A lone aspartate, on a loop beside a largely hydrophobic stretch of strands, marks this site on a bacterial CRISPR-associated protein. The binder is a 120-residue nanobody.

Target sequence: MKRHLNTLFVTTQGAYLAKEGETVVVKVEGEVKLTIPVHTLGGIVCFGQVSCSPYLMGFCAEKEVAISFLTETGDFLAKVQGPVSGNVLLRREQYRS

Starting nanobody: QVQLVESGGGLVQAGGSLRLSCAASGSSSIIIAMGWYRQAPGKQREVVATSRVDGITYYADSVKGRFTISRDNDKNTVDLQMNNLKPEDTADYYCRAVRLLYGADVYEYWGQGTQVTVSS

Computed backbone of the complex, before any changes:
Amino acid sequence: MKRHLNTLFVTTQGAYLAKEGETVVVKVEGEVKLTIPVHTLGGIVCFGQVSCSPYLMGFCAEKEVAISFLTETGDFLAKVQGPVSGNVLLRREQYRS
Amino acid sequence: QVQLVESGGGLVQAGGSLRLSCAASGSSSIIIAMGWYRQAPGKQREVVATSRVDGITYYADSVKGRFTISRDNDKNTVDLQMNNLKPEDTADYYCRAVRLLYGADVYEYWGQGTQVTVSS
Repeated sequence: MKRHLNTLFVTTQGAYLAKEGETVVVKVEGEVKLTIPVHTLGGIVCFGQVSCSPYLMGFCAEKEVAISFLTETGDFLAKVQGPVSGNVLLRREQYRS
Repeated sequence: QVQLVESGGGLVQAGGSLRLSCAASGSSSIIIAMGWYRQAPGKQREVVATSRVDGITYYADSVKGRFTISRDNDKNTVDLQMNNLKPEDTADYYCRAVRLLYGADVYEYWGQGTQVTVSS
């Protein structure tokens, strides 16, 4: 049985995402604004100037929680995920779309 | 899968107005950003205006005060009201949507474009 998991949207410019135990903490100007357990998340989507610690990236990848980075206008920048499994043909089709 | 259909382009004299409309159709998926881009002959495509699902809008400096983007999240439509048009606004205008799937997987979709020509 799969549950629907929530996506964390991080839109505050200057936010920094870090790992604290098995949680994501969202910091703004050094102050923690949100603490959320990683197991409750299906993914994280960041708009604009948002940064993320390598330890959080690794932990989220291990837990299959992807992190996507977009510009403030929604243009794709990068995605952090665990080791990619799948065949090359699927990736070629994605490039063509 | 998402399909984007643009309408509203055409020929208009400088100082005139046009309204572009774009509708996203397909599965009931979350569209986290919609917007308008344009490409003039021989130039790179550029952002004109965008609207995020959280209500934040962006305008290129060249269109601020003249163009207004509006979004209907229920219909998944985005409109661009273009006032005080200038010959420099002549371009193909493309609708773009960013779809969220599977927690953090994002996909972009483009319309086929609609031509706007502003005569002097």

All structures and binding effects here, however plausible, are computed rather than measured. Numbering is sequential along each chain, and residues are the nanobody's unless labelled as the target's.

At the start, Y37 and R96 engage that aspartate, target D75, while I32 rests on target F9 and F47 and CDR3 lies along the strands. Each candidate is built on the reference, the best design so far.

## Candidate 1

Give a verdict on G103I + D105G: tighter, looser or the same predicted binding?

Result: Much looser. In the reference, the G103 backbone hydrogen-bonds to target T7 and D105 forms a salt bridge with target K79. The candidate has no reliable pose, and neither CDR3 mutation can be blamed alone.

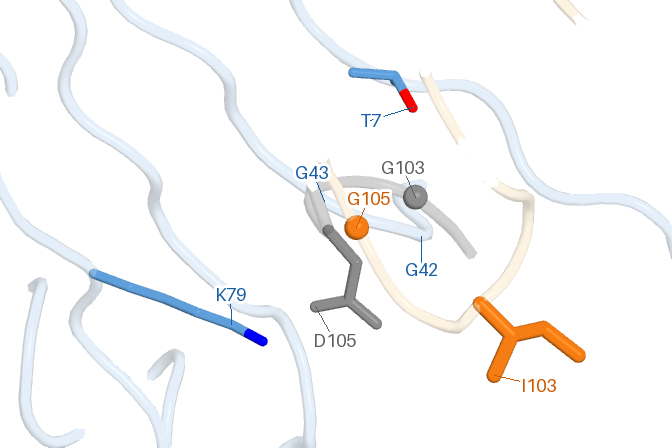
G103I + D105G laid onto the earlier pose, with old side chains gray, new ones orange and target T7, G42, G43 and K79 blue. Throughout, dashed lines are the polar contacts of just the one model drawn; a bond that most other predictions lack is treated as absent in the text.

## Candidate 2

Is binding predicted to be tighter or looser after A33V + R52L?

Result: Neither, really, so the reference stays. Leucine keeps the arginine's contact with target F47 but cannot hydrogen-bond to the target E72 backbone. V33 reaches target F47 as I32 leaves it, so gains and losses may cancel.

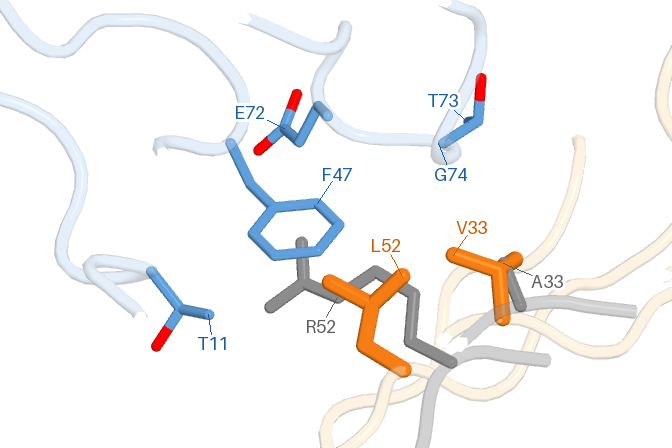
A33V + R52L near target F47, E72, T73 and G74.

## Candidate 3

Does I32R strengthen the nanobody's modelled hold on the target?

Result: No, it weakens it greatly, and no dependable pose emerges. This CDR1 isoleucine lies against target F9 and F47, a greasy surface that probably cannot compensate for burying a long, charged side chain.

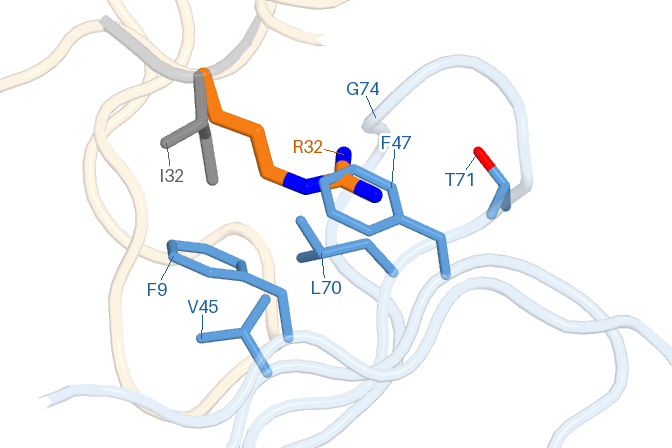
I32R laid onto the earlier pose, near target F9, V45, F47 and L70.

## Candidate 4

Would I30V + E108K be expected to bind more weakly than the reference, or more strongly?

Result: More strongly, most likely, and it becomes the reference. Position 30 makes no lasting contact either way. K108 gains a salt bridge to target D75, which glutamate would tend to repel, while V98 meets target G74 and R96 loses some contacts. The charge reversal is the likelier cause, though it is not tested alone.

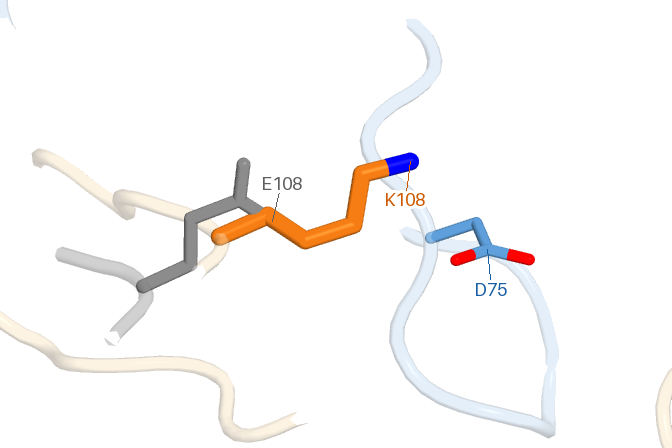
E108K beside target D75.

## Candidate 5

Can G103D + Y107I be regarded as beneficial for predicted engagement?

Result: No, it is highly detrimental. D103 loses the backbone hydrogen bond to target T7 and only grazes target A66 and K79. Isoleucine also gives up the tyrosine's packing against target E93 and Q94. Either loss could matter.

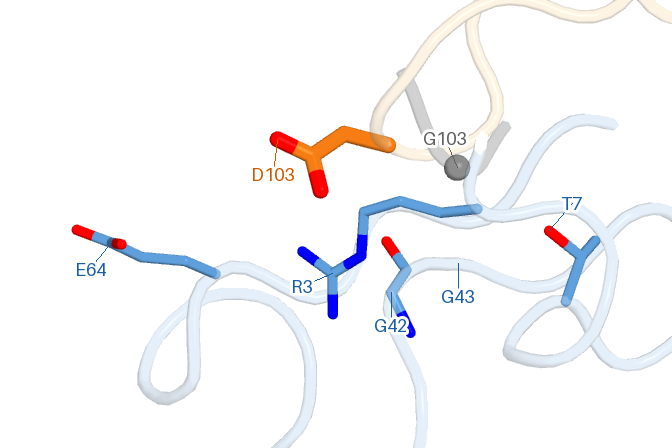
G103D near target T7, G42 and G43.

## Candidate 6

What is the verdict on A104F + D105M: tighter, looser or unchanged?

Result: Far looser, by prediction. In the reference, A104 sits against target G43 and A66, and D105 pairs with target K79. Methionine cannot form that salt bridge, but with no trustworthy pose the two mutations' roles remain unresolved.

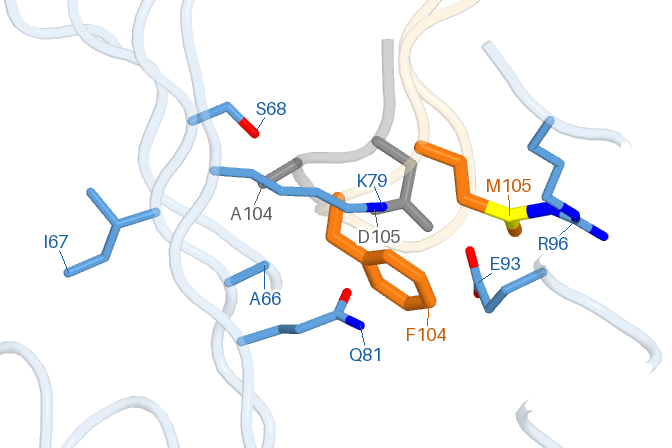
A104F + D105M with target A66, S68 and K79.

## Candidate 7

Tighter or looser computed binding after A104M + Y109Q?

Result: Looser. M104 keeps alanine's contacts without adding any, and position 109 has no stable partner before or after. The pose shifts, bringing CDR2 onto target F9 and T11 but taking Y37 off target D75 and L100 off target T7 and F9, apparently a poor trade.

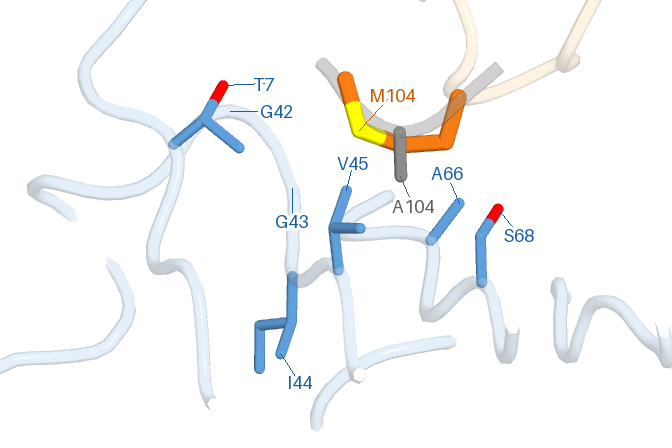
A104M near target G43, A66 and S68.

## Candidate 8

Does V106M + Y107T strengthen the nanobody's grip?

Result: No, predicted binding gets much weaker. M106 keeps target L70 but exchanges target F76 for V45, and the small T107 loses target E93 and Q94. The nanobody moves and the K108 salt bridge breaks, suggesting that this pair helps seat CDR3.

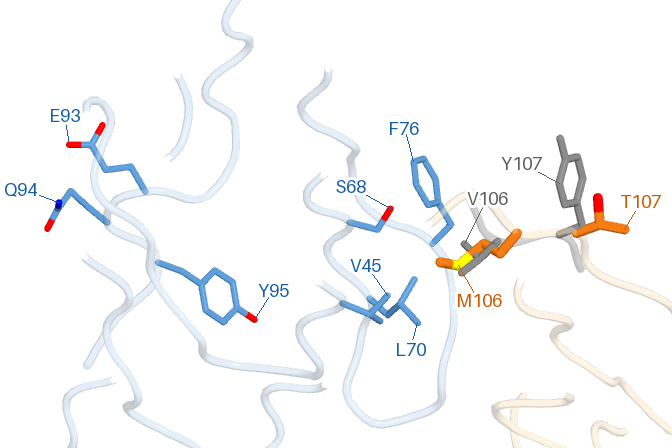
V106M + Y107T with target V45, L70, F76, E93 and Q94.

## Candidate 9

Would G103D alone bind more weakly than the reference, or more strongly?

Result: More weakly, the prediction suggests. The backbone hydrogen bond moves from target T7 to target K79; glycine's flexibility or small size may suit this spot. The setback is milder than in candidate 5, implying that Y107I adds to the harm there.

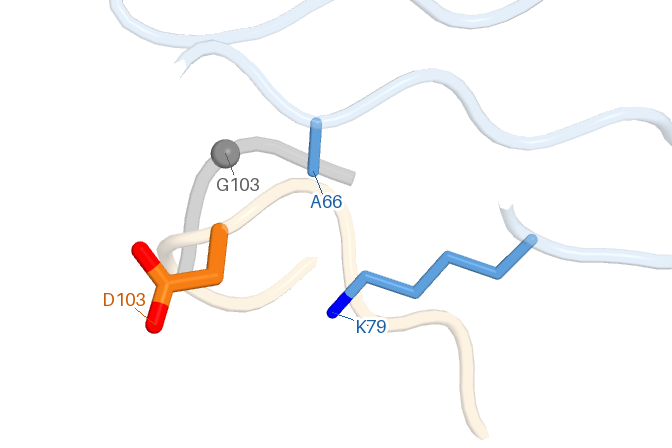
G103D near target A66 and K79, with the old binder laid onto the new pose.

## Candidate 10

Is R52K + A104P beneficial for modelled engagement?

Result: No, it is very detrimental. K52 preserves the arginine's contacts with target T11, F47 and E72. Proline, which has no backbone NH, loses the hydrogen bond from position 104 to target S68, and the pose shifts. That makes proline the more plausible culprit.

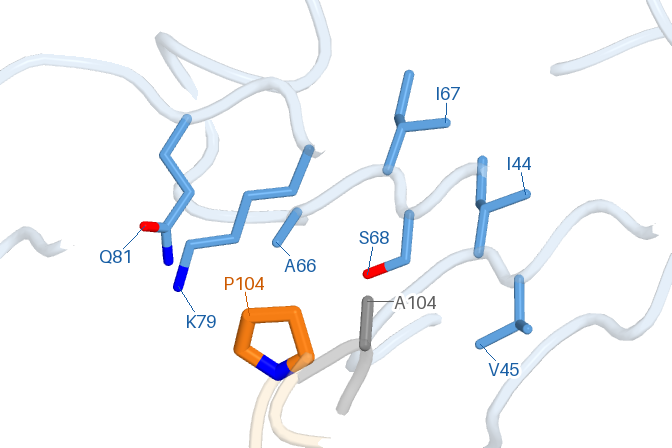
A104P near target A66, S68 and K79.

## Candidate 11

Give a verdict on Y102K + A104Y: tighter, looser or the same?

Result: Much looser, as modelled. K102 loses a glancing contact with target G42. Y104 retains target A66 and S68 but leaves target G43, and K108 parts from target D75. These changes do not single out either mutation.

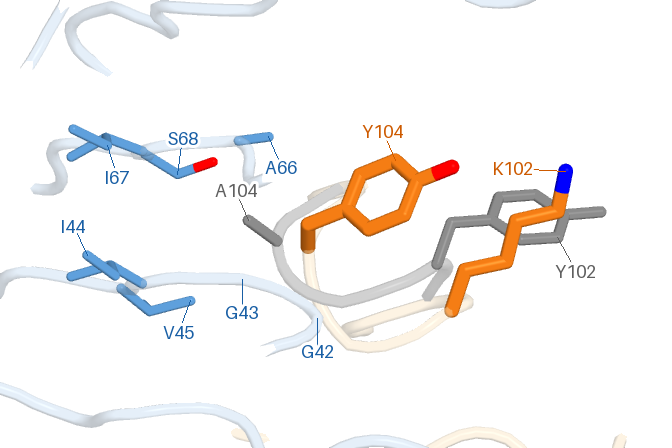
Y102K + A104Y near target G42, G43, A66 and S68.

## Candidate 12

Should tighter or looser binding be expected after I32Y + G103V?

Result: Far looser, with no convincing pose. Tyrosine adds bulk and a hydroxyl where isoleucine meets target F9 and F47, while valine restricts a backbone that bonds to target T7. Either could spoil the fit.

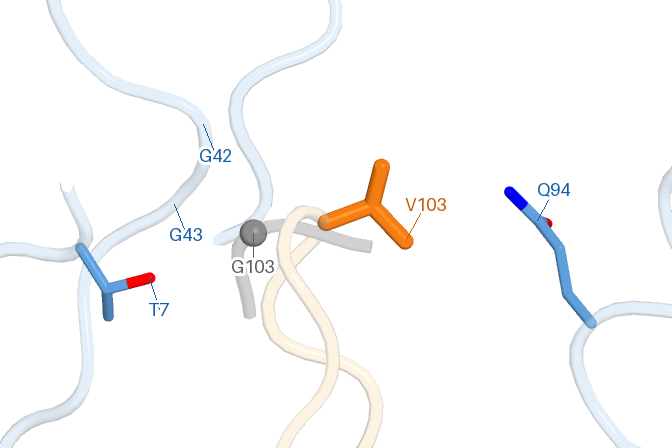
G103V with target T7, G42 and G43.

## Candidate 13

Does R52Y + A104S strengthen the predicted hold?

Result: No, it weakens sharply. The mutations remove an arginine that hydrogen-bonds to the target E72 backbone and put a hydroxyl where alanine meets target G43 and A66. No reliable pose is available to explain the result.

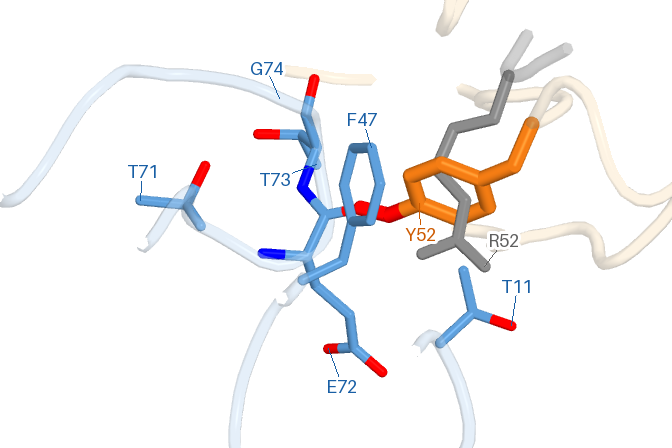
R52Y with target T11, F47 and E72.

## Candidate 14

Would V53I + I56T be predicted to bind more weakly or more strongly?

Result: More strongly, and both CDR2 mutations join the reference. Neither position has a steady contact beforehand. The longer I53 now reaches target H4 and F9, and T56 brushes target T11. The pose shifts, bringing D54 to target M1 and K2 while Y37 releases target D75. Added hydrophobic packing may explain the gain.

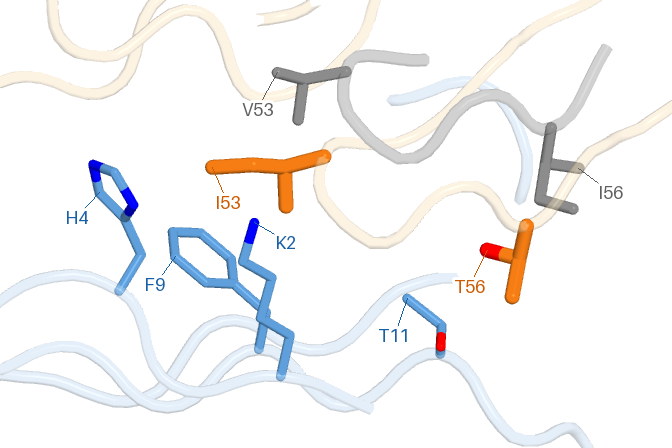
V53I + I56T near target K2, H4, F9 and T11.

## Candidate 15

Can I32V + R96G be counted as beneficial?

Result: No, it is predicted to be detrimental. V32 still touches target F9 and F47, but glycine forfeits the arginine's salt bridge with target D75 and its hydrogen bond to the target T73 backbone. Those polar losses are the likelier cause.

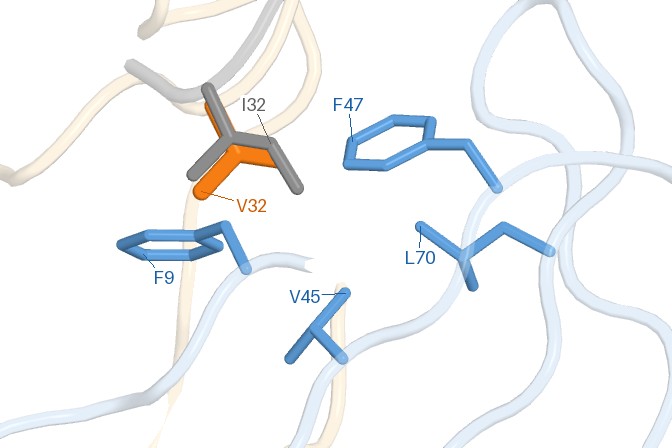
I32V near target F9, V45, F47 and L70.

## Candidate 16

What is the verdict on Y58K + G103L: tighter, looser or the same computed binding?

Result: Much looser. K58 trades the tyrosine's packing on target E72 and T73 for a salt bridge with that glutamate, and CDR2 loses the target's N-terminus. L103 keeps the reference's backbone bond to target K79, so the contacts leave leucine's part unclear.

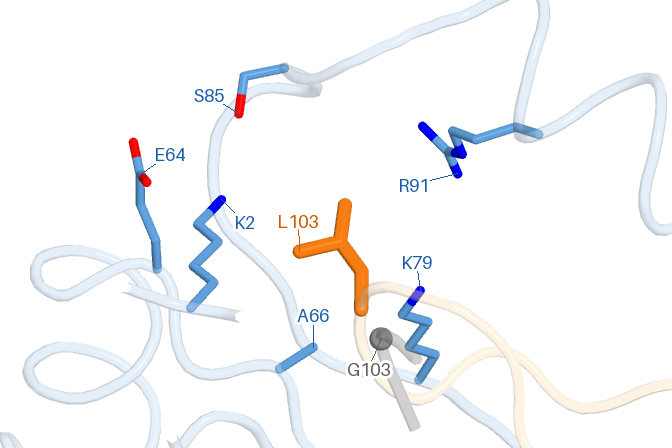
G103L near target E64, A66 and K79.

## Candidate 17

Tighter or looser predicted binding after A104F alone?

Result: Tighter, and it becomes the reference. F104 keeps alanine's contact with target A66 and its backbone bond to target S68, and spreads over target T7, G42, G43 and V45. The glycines plausibly leave room for a flat ring, outweighing lost contacts at the target's N-terminus. Candidate 6 may therefore suffer from D105M, or from having the earlier CDR2.

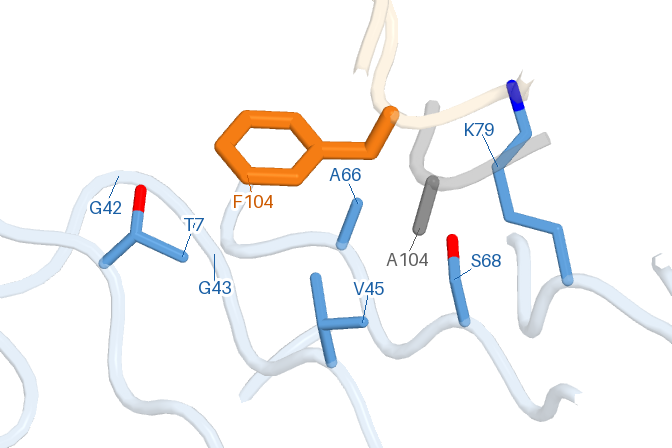
A104F near target T7, G42, G43, V45, A66 and S68.

## Candidate 18

Does L100Y strengthen how the nanobody holds the target?

Result: No, modelled binding gets weaker. Leucine touches target F9 and V45, whereas tyrosine keeps only the latter. F104 also loses target T7 and G42, and G103 its bond to target K79, so the larger residue may displace its neighbors.

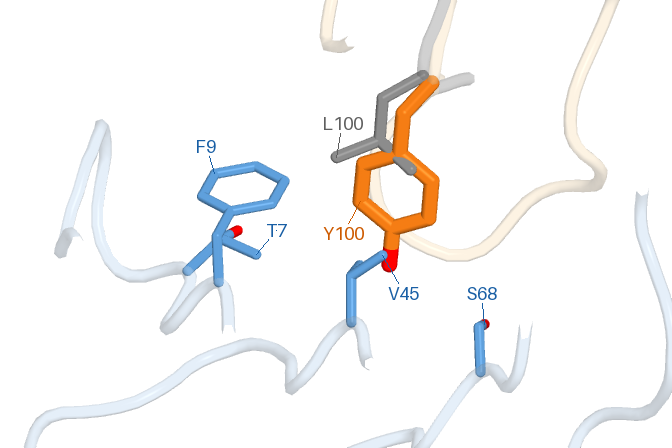
L100Y near target T7, F9, V45 and S68.

## What the target wants

The best design is candidate 17, carrying I30V + V53I + I56T + A104F + E108K. It has a confidently modelled interface and is predicted to bind far better than the start.

Final nanobody: QVQLVESGGGLVQAGGSLRLSCAASGSSSVIIAMGWYRQAPGKQREVVATSRIDGTTYYADSVKGRFTISRDNDKNTVDLQMNNLKPEDTADYYCRAVRLLYGFDVYKYWGQGTQVTVSS

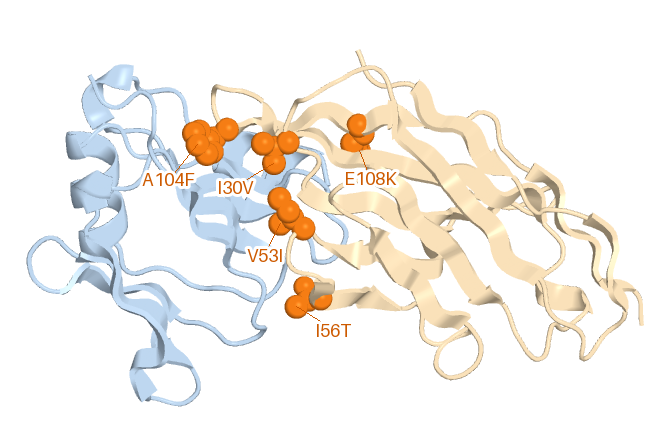
The final complex, with the target pale blue, the binder pale orange and side chains that differ from the start as orange spheres.

The predictions favor hydrophobic side chains over the target's strands: aliphatic I32, I53 and L100 around target F9, V106 on target L70 and F76, and F104 over target G42, G43 and A66. Position 104 also supplies a backbone hydrogen bond to target S68, and phenylalanine's benefit appears only with D105 and the revised CDR2 present.

Around this core they favor complementary charges: R96 and K108 at target D75, D105 at target K79, and R52 at target E72, although leucine at 52 is tolerated alongside A33V. Y58 adds packing against target E72 and T73.

They favor keeping glycine at 103, since every candidate that replaces it fares worse, though only aspartate is tested alone. They argue against arginine at 32 and tyrosine at 100 and, less directly, against proline at 104 or the loss of Y107.